Substitutions in a minibinder against a Pcc1-like subunit

The target was the KEOPS complex Pcc1-like subunit from Haloferacales.

Target sequence: MAVHPCHRATDVALRLAVPRDAAGDLHAGIRATIAGRDGVDVETVDVVALRPRLNDLTVTVDASIRLAPGVEVDDLSETVGIHEARPR

Starting minibinder: HSAKFTYTLTDEGKPLYLEFLIDKNGKITFFEASRNGKVEDVELIDDDDEEVIILVKLEGRKPFKVEISKEMLEILKEAVKEAQ

The two are predicted to dock like this:
Amino acid sequence: MAVHPCHRATDVALRLAVPRDAAGDLHAGIRATIAGRDGVDVETVDVVALRPRLNDLTVTVDASIRLAPGVEVDDLSETVGIHEARPR
Amino acid sequence: HSAKFTYTLTDEGKPLYLEFLIDKNGKITFFEASRNGKVEDVELIDDDDEEVIILVKLEGRKPFKVEISKEMLEILKEAVKEAQ
Repeated sequence: MAVHPCHRATDVALRLAVPRDAAGDLHAGIRATIAGRDGVDVETVDVVALRPRLNDLTVTVDASIRLAPGVEVDDLSETVGIHEARPR
Repeated sequence: HSAKFTYTLTDEGKPLYLEFLIDKNGKITFFEASRNGKVEDVELIDDDDEEVIILVKLEGRKPFKVEISKEMLEILKEAVKEAQ
């Protein structure tokens, strides 16, 4: 996807859930979860922490993303699989 | 006796796994992590009434933490007893 001039870059800290047996690559799954909301493009992802659970794995990441106009960081926590989102 | 808990994933096309042993009291007696084959060091950095935190130091890459809640350790302890 081409970079849109109206999208703004921002740095975020996220806590997300990943299925325990991950049907794909961990890094790819994290990017897909963050980009599950329209108006969000993912530039970089760093995995900071892994929290094992019985049925899934909670991952804390530092990400650089681009947000379309009208999309705020707080909106990201409404995305399926994102438990928490905050600016860093 | 103890029980082994293993999480196996693929990350950037390479295996990632976490493994730890828990005794009958819910205490972690062994911990290992591997990302792309080699781990430089593991270090217990926190053990309080909420969680155990282990720092995994990787060769040539940023370290990451493994955070194991005491709530989870209690659950796993009970599963170990039921498997007996």

All structures and binding effects here are computational predictions, not experimental measurements.

1. L9Q replaced a leucine in the binder's first strand that grazed target R20, A22 and L57. The variant was predicted to engage the target far less tightly than the incumbent, the best design so far. Q9 lay against target D25, the pose shifted, and binder T10 lost its backbone hydrogen bond with target L26. The hydrophobic leucine probably helped seat this strand despite its light contacts.

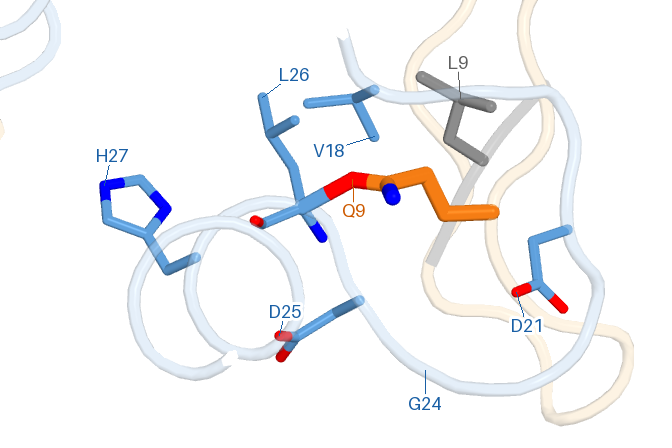
L9Q near target D21, G24, D25 and L26, with the old binder laid onto the new pose, the old side chain gray, the new one orange and target residues blue. Each close-up shows one of several predicted models, with close polar atoms joined by dashes; only those that persist from model to model count as bonds in the text.

2. E51D shortened an acid in the binder's fifth strand that formed a salt bridge with target R51. In silico, affinity was on par with the incumbent. D51 kept the bridge, presumably because the flexible arginine could reach either acid. The starting design was retained.

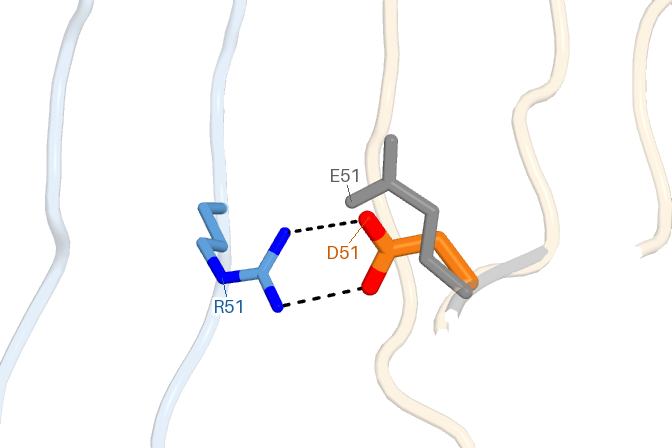
E51D beside target R51.

3. E12Y changed a binder loop residue that hydrogen-bonded to target D25 through its backbone, and both hydrogen-bonded to and rested against target H27. The variant outperformed the incumbent in the predictions and took its place. Y12 kept these interactions, and binder D11 gained a hydrogen bond to H27. The ring may have fitted the histidine better, and removing a negative charge near D25 may also have helped.

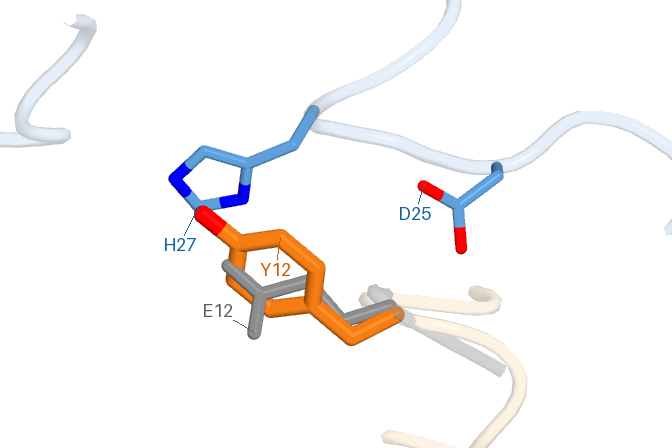
E12Y with target D25 and H27.

4. F64L removed an aromatic ring in the binder's sixth strand that lay against target L50. The variant was modelled as a weaker binder than the incumbent and was discarded. L64 touched target V47, A49 and L50, but binder E67 lost contact with target A49, and binder M72 with target P52. The larger ring probably filled this hydrophobic site better, even though leucine reached additional neighbours.

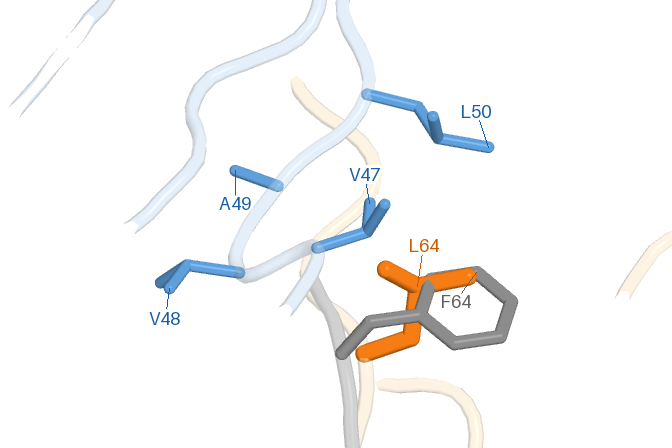
F64L beside target V47, A49 and L50.

5. M72Y replaced a methionine in the binder's helix that contacted target P52 and R53. Set against the incumbent, predicted affinity came out even. Y72 kept those contacts, reached target L54 and hydrogen-bonded to the R53 backbone. There was evidently room for a ring, but the added interactions brought no clear benefit, and M72 stayed.

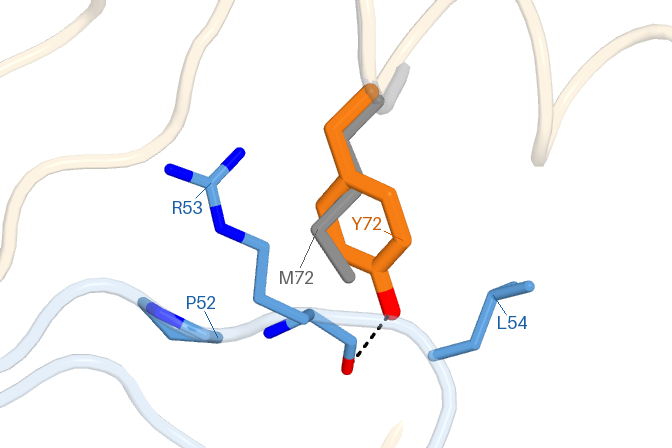
M72Y with target P52, R53 and L54.

6. T10I changed a residue in the binder's first strand that touched target D25 and shared a backbone hydrogen bond with target L26. The modelled interaction with the target was preserved. I10 kept both and reached target G24, while binder D11 moved away from the like-charged D25 but lost contact with L26. These changes may have offset each other, and the substitution was not adopted.

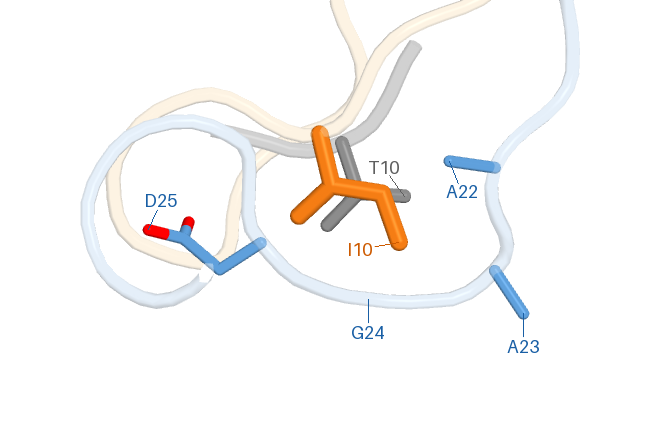
T10I beside target G24 and D25.

7. A79K lengthened a residue in the binder's helix that had no steady target contact. The variant was expected to engage the target about as tightly as the incumbent. K79 reached target L54, but this peripheral contact apparently added little, and the alanine was retained.

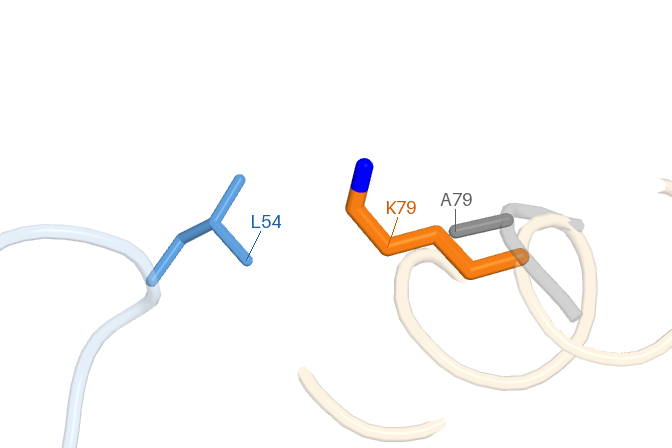
A79K near target L54.

8. K65N altered a residue in the binder's sixth strand that made backbone hydrogen bonds with target V48 and L50 and rested on A49. Computed affinity was level with the incumbent, which stayed in place. N65 maintained all these contacts. Pairing between strands uses main-chain atoms, which probably explains why the side chain could change.

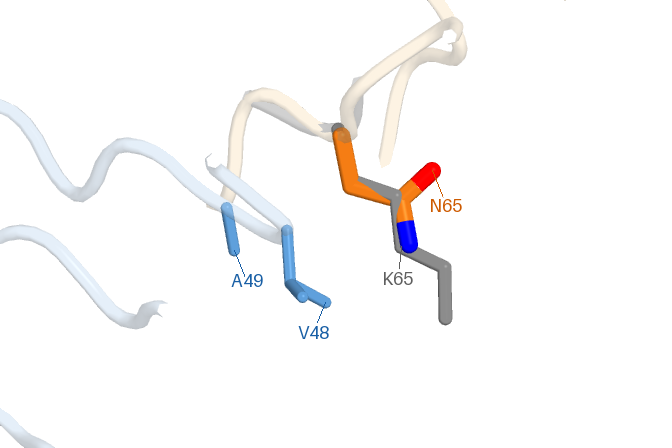
K65N with target V48 and A49.

9. T6F, K65F and M72Y were combined. In the binder, the T6 backbone hydrogen-bonded to target R20, K65 paired with target V48 and L50, and M72 touched target P52 and R53. The variant was predicted to perform like the incumbent and was not kept. F6 and F65 preserved the backbone bonds, and Y72 extended to target L54. The extra aromatic bulk seemed to be accommodated without advantage.

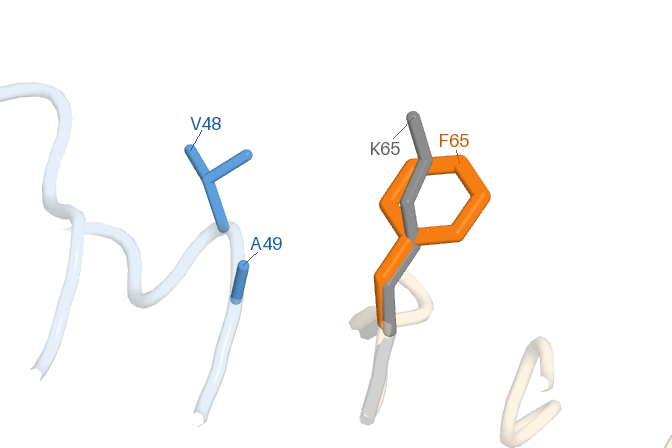
K65F with target V48 and A49.

10. L9Q, K65L and E67K came next. Binder L9 touched target L57, and K65 paired with the target strand. Nearby, binder E67 contacted target A49, shared a backbone hydrogen bond with L50 and formed a salt bridge with R51. The variant was computed to be a far weaker binder than the incumbent. No reliable pose emerged. L9Q had been damaging alone and might have sufficed, although K67 would also have set a positive charge beside R51.

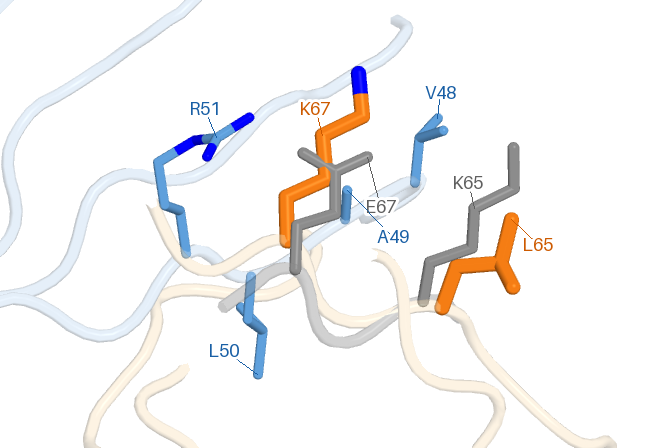
K65L and E67K near target V48, A49, L50 and R51, with the variant laid onto the earlier design's pose.

11. T10S, L18Y and E67S were applied together. Binder T10 paired with target L26, L18 in the second strand brushed target L50, and E67 bridged to target R51. Predicted affinity came out far behind the incumbent. The binding arrangement was too uncertain to assign contacts. Serine favors strands less than threonine does, and tyrosine might have crowded the site of L18, but no single cause could be separated.

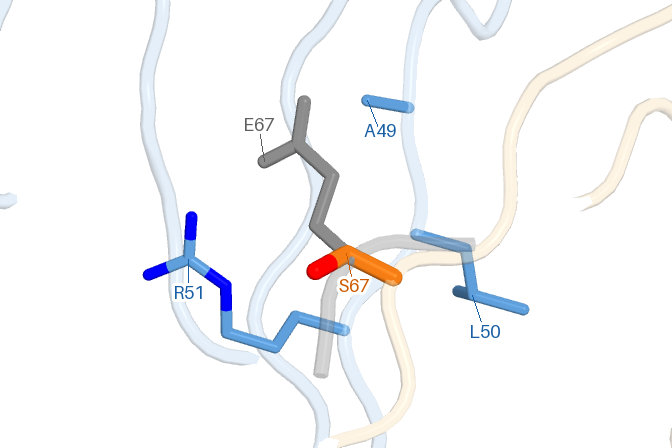
E67S near target A49, L50 and R51.

12. Y7F, E51D and E67D removed a hydroxyl and shortened two acids. Binder Y7 lay against target R20, P52, R53 and L57 and hydrogen-bonded to the R53 backbone, while both glutamates bridged to target R51. The modelled interaction was weakened, and the variant was dropped. Both aspartates kept their bridges, but F7 lost the hydrogen bond and its contacts with P52 and R53. The missing hydroxyl was a plausible cause, though the shorter acids could have contributed.

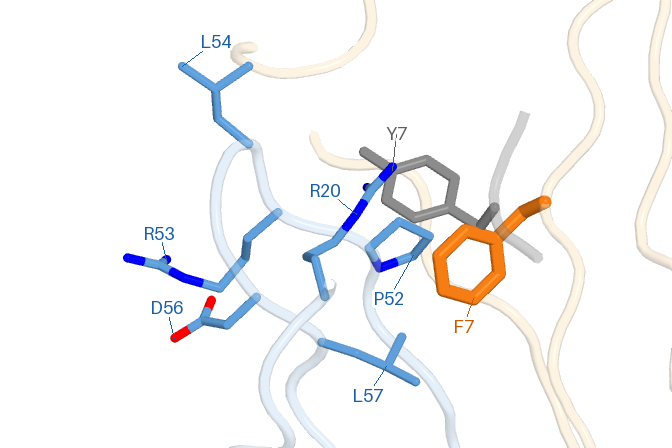
Y7F among target R20, P52, R53 and L57.

13. Y12W, E51K and E67D changed the binder tyrosine at target D25 and H27 and both acids paired with target R51. The variant was predicted to engage the target much less tightly than the incumbent. It could not be placed with confidence. Lysine at binder position 51 may have repelled the arginine, but effects of the bulkier W12 or shorter D67 could not be excluded.

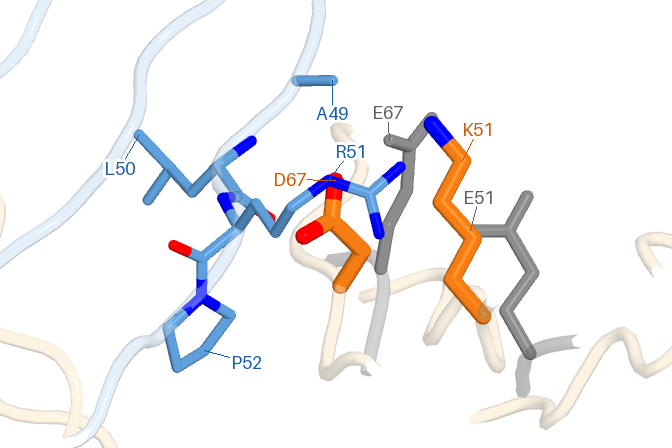
E67D and E51K near target L50 and R51, with the variant laid onto the earlier design's pose.

14. L76F enlarged a residue in the binder's helix that only skimmed target L54. In silico, affinity matched the incumbent. F76 contacted target P52, R53 and L54, while binder M72 lost contact with P52. One contact may simply have replaced another, and L76 was kept.

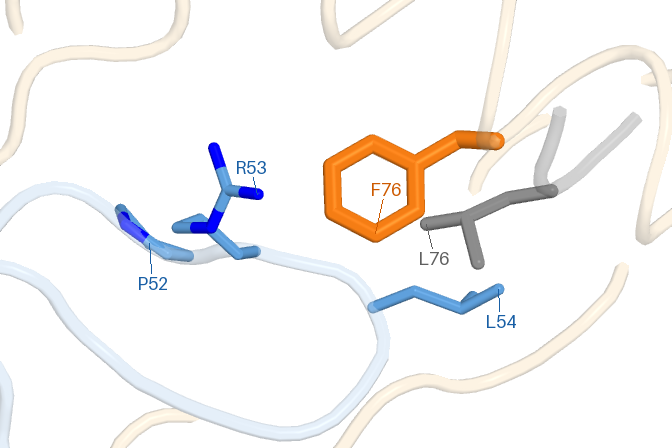
L76F with target P52, R53 and L54.

15. K62E, E67V and L76I were combined. Binder K62, in a loop, formed a salt bridge with target D46, E67 formed one with target R51, and L76 lightly touched target L54. In the predictions, the variant performed like the incumbent, which remained. E62 made no steady contact and I76 rested on L54. V67 lost the bridge but kept the backbone bond to target L50 and lay against R51. Neither bridge thus appeared indispensable, perhaps because strand-favoring valine and new hydrophobic contacts from binder F5 and L18 compensated.

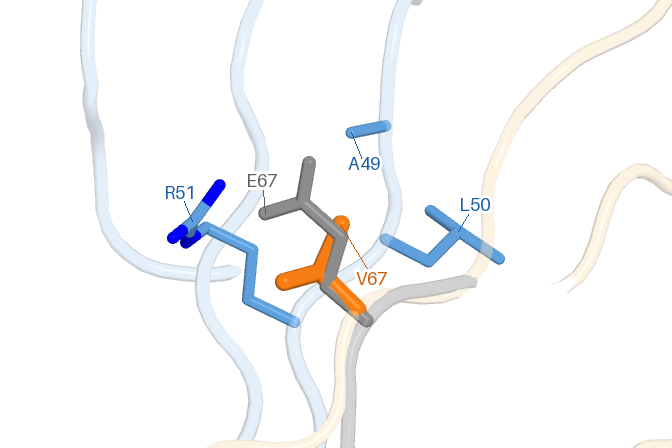
E67V beside target L50 and R51.

16. M72E put an acid in place of the binder methionine touching target P52 and R53. The variant was no different from the incumbent in predicted binding and was not adopted. E72 gave up P52 but formed a salt bridge with R53 and a hydrogen bond to the target's L54 backbone. As with tyrosine, different contacts gave the same result, suggesting a permissive position.

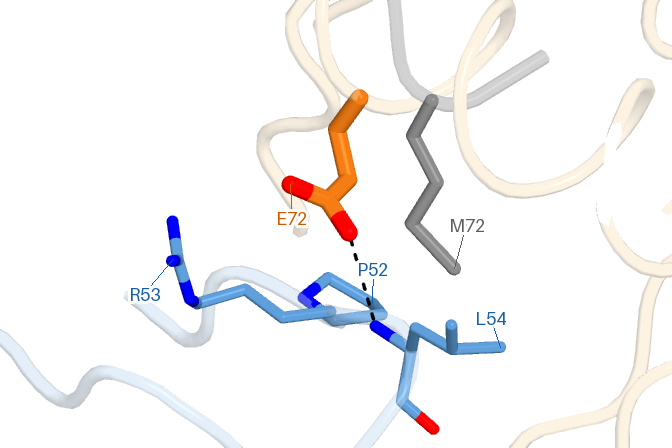
M72E with target P52, R53 and L54.

17. Y12F, K65R and E67K changed the binder residue against target H27, the one paired with target V48 and L50, and the one bridged to target R51. Computed affinity fell far behind the incumbent. No dependable pose was obtained. Since valine had been tolerated at position 67, repulsion between K67 and R51 seemed a likelier cause than loss of the bridge alone. Y12F and K65R, never tested singly, may also have mattered.

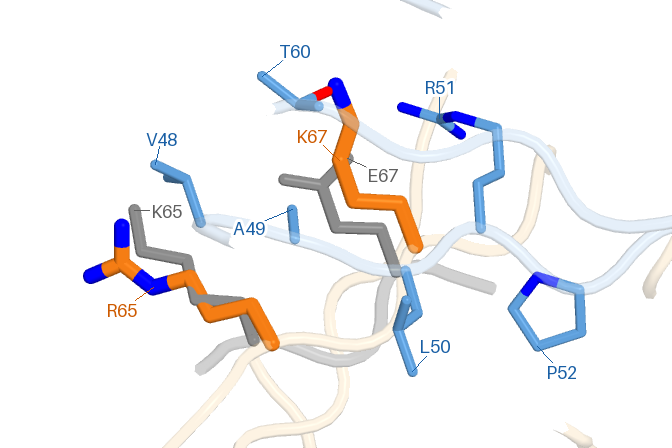
E67K and K65R near target V48, A49, L50 and R51, with the variant laid onto the earlier design's pose.

18. T10I, Y17I and K65F were introduced together. Binder T10 touched target D25 and paired with L26, Y17 in the second strand had no steady target contact, and K65 paired with target V48 and L50. The predicted interaction was strengthened, and this variant became the incumbent. I10 added contact with target G24, F65 kept the strand pairing, and I17 stayed clear of the target. T10I alone and K65F in another combination had been neutral, so the contacts did not explain the gain. The substitutions may jointly have steadied the binder's sheet.

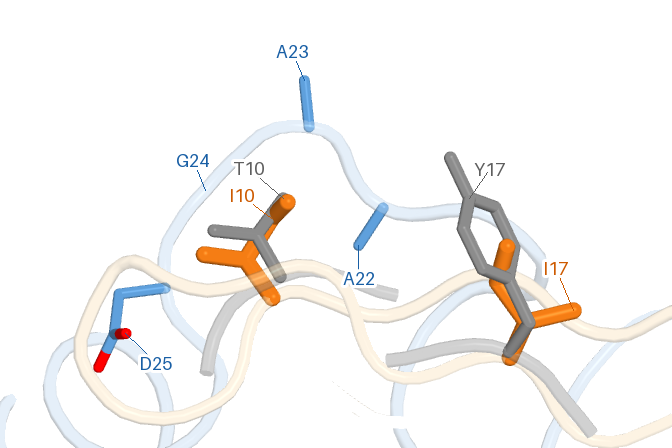
T10I and Y17I, shown with target A22, A23, G24 and D25.

The best design overall carried T10I, E12Y, Y17I and K65F. It had a confidently modelled interface and was predicted to bind better than the starting design.

Final sequence: HSAKFTYTLIDYGKPLILEFLIDKNGKITFFEASRNGKVEDVELIDDDDEEVIILVKLEGRKPFFVEISKEMLEILKEAVKEAQ

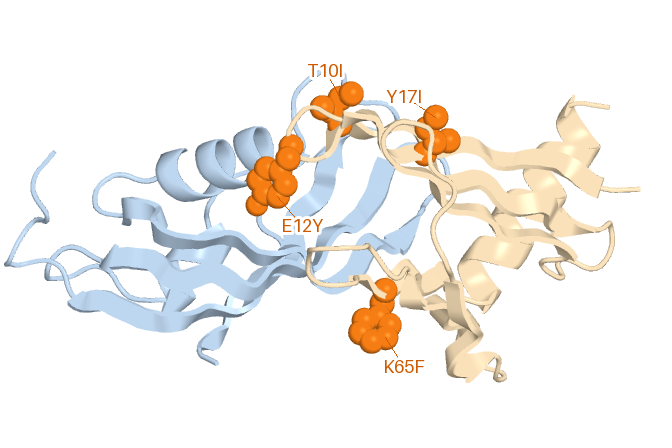
The final complex, with the target pale blue, the binder pale orange and the side chains that differ from the start as orange spheres.

For this target, the predictions favor backbone pairing in two places: binder position 10 with target L26, and binder positions 65 and 67 with target V48 and L50. Around this framework they favor leucine at binder position 9 near target L57, phenylalanine at 64 against target L50, and tyrosine at 12 against target H27. Less certainly, they favor tyrosine at 7, whose hydroxyl can reach the target's R53 backbone. Isoleucines at 10 and 17 with phenylalanine at 65 were favored as a set.

Opposite target R51, either acid suited binder position 51, and glutamate or, in one combination, valine suited 67. Helix positions 72, 76 and 79 accepted changes without predicted gain. The predictions argue against glutamine at 9 and leucine at 64. On the evidence of combined substitutions only, they also discourage lysine at 51 or 67 and serine or aspartate at 67.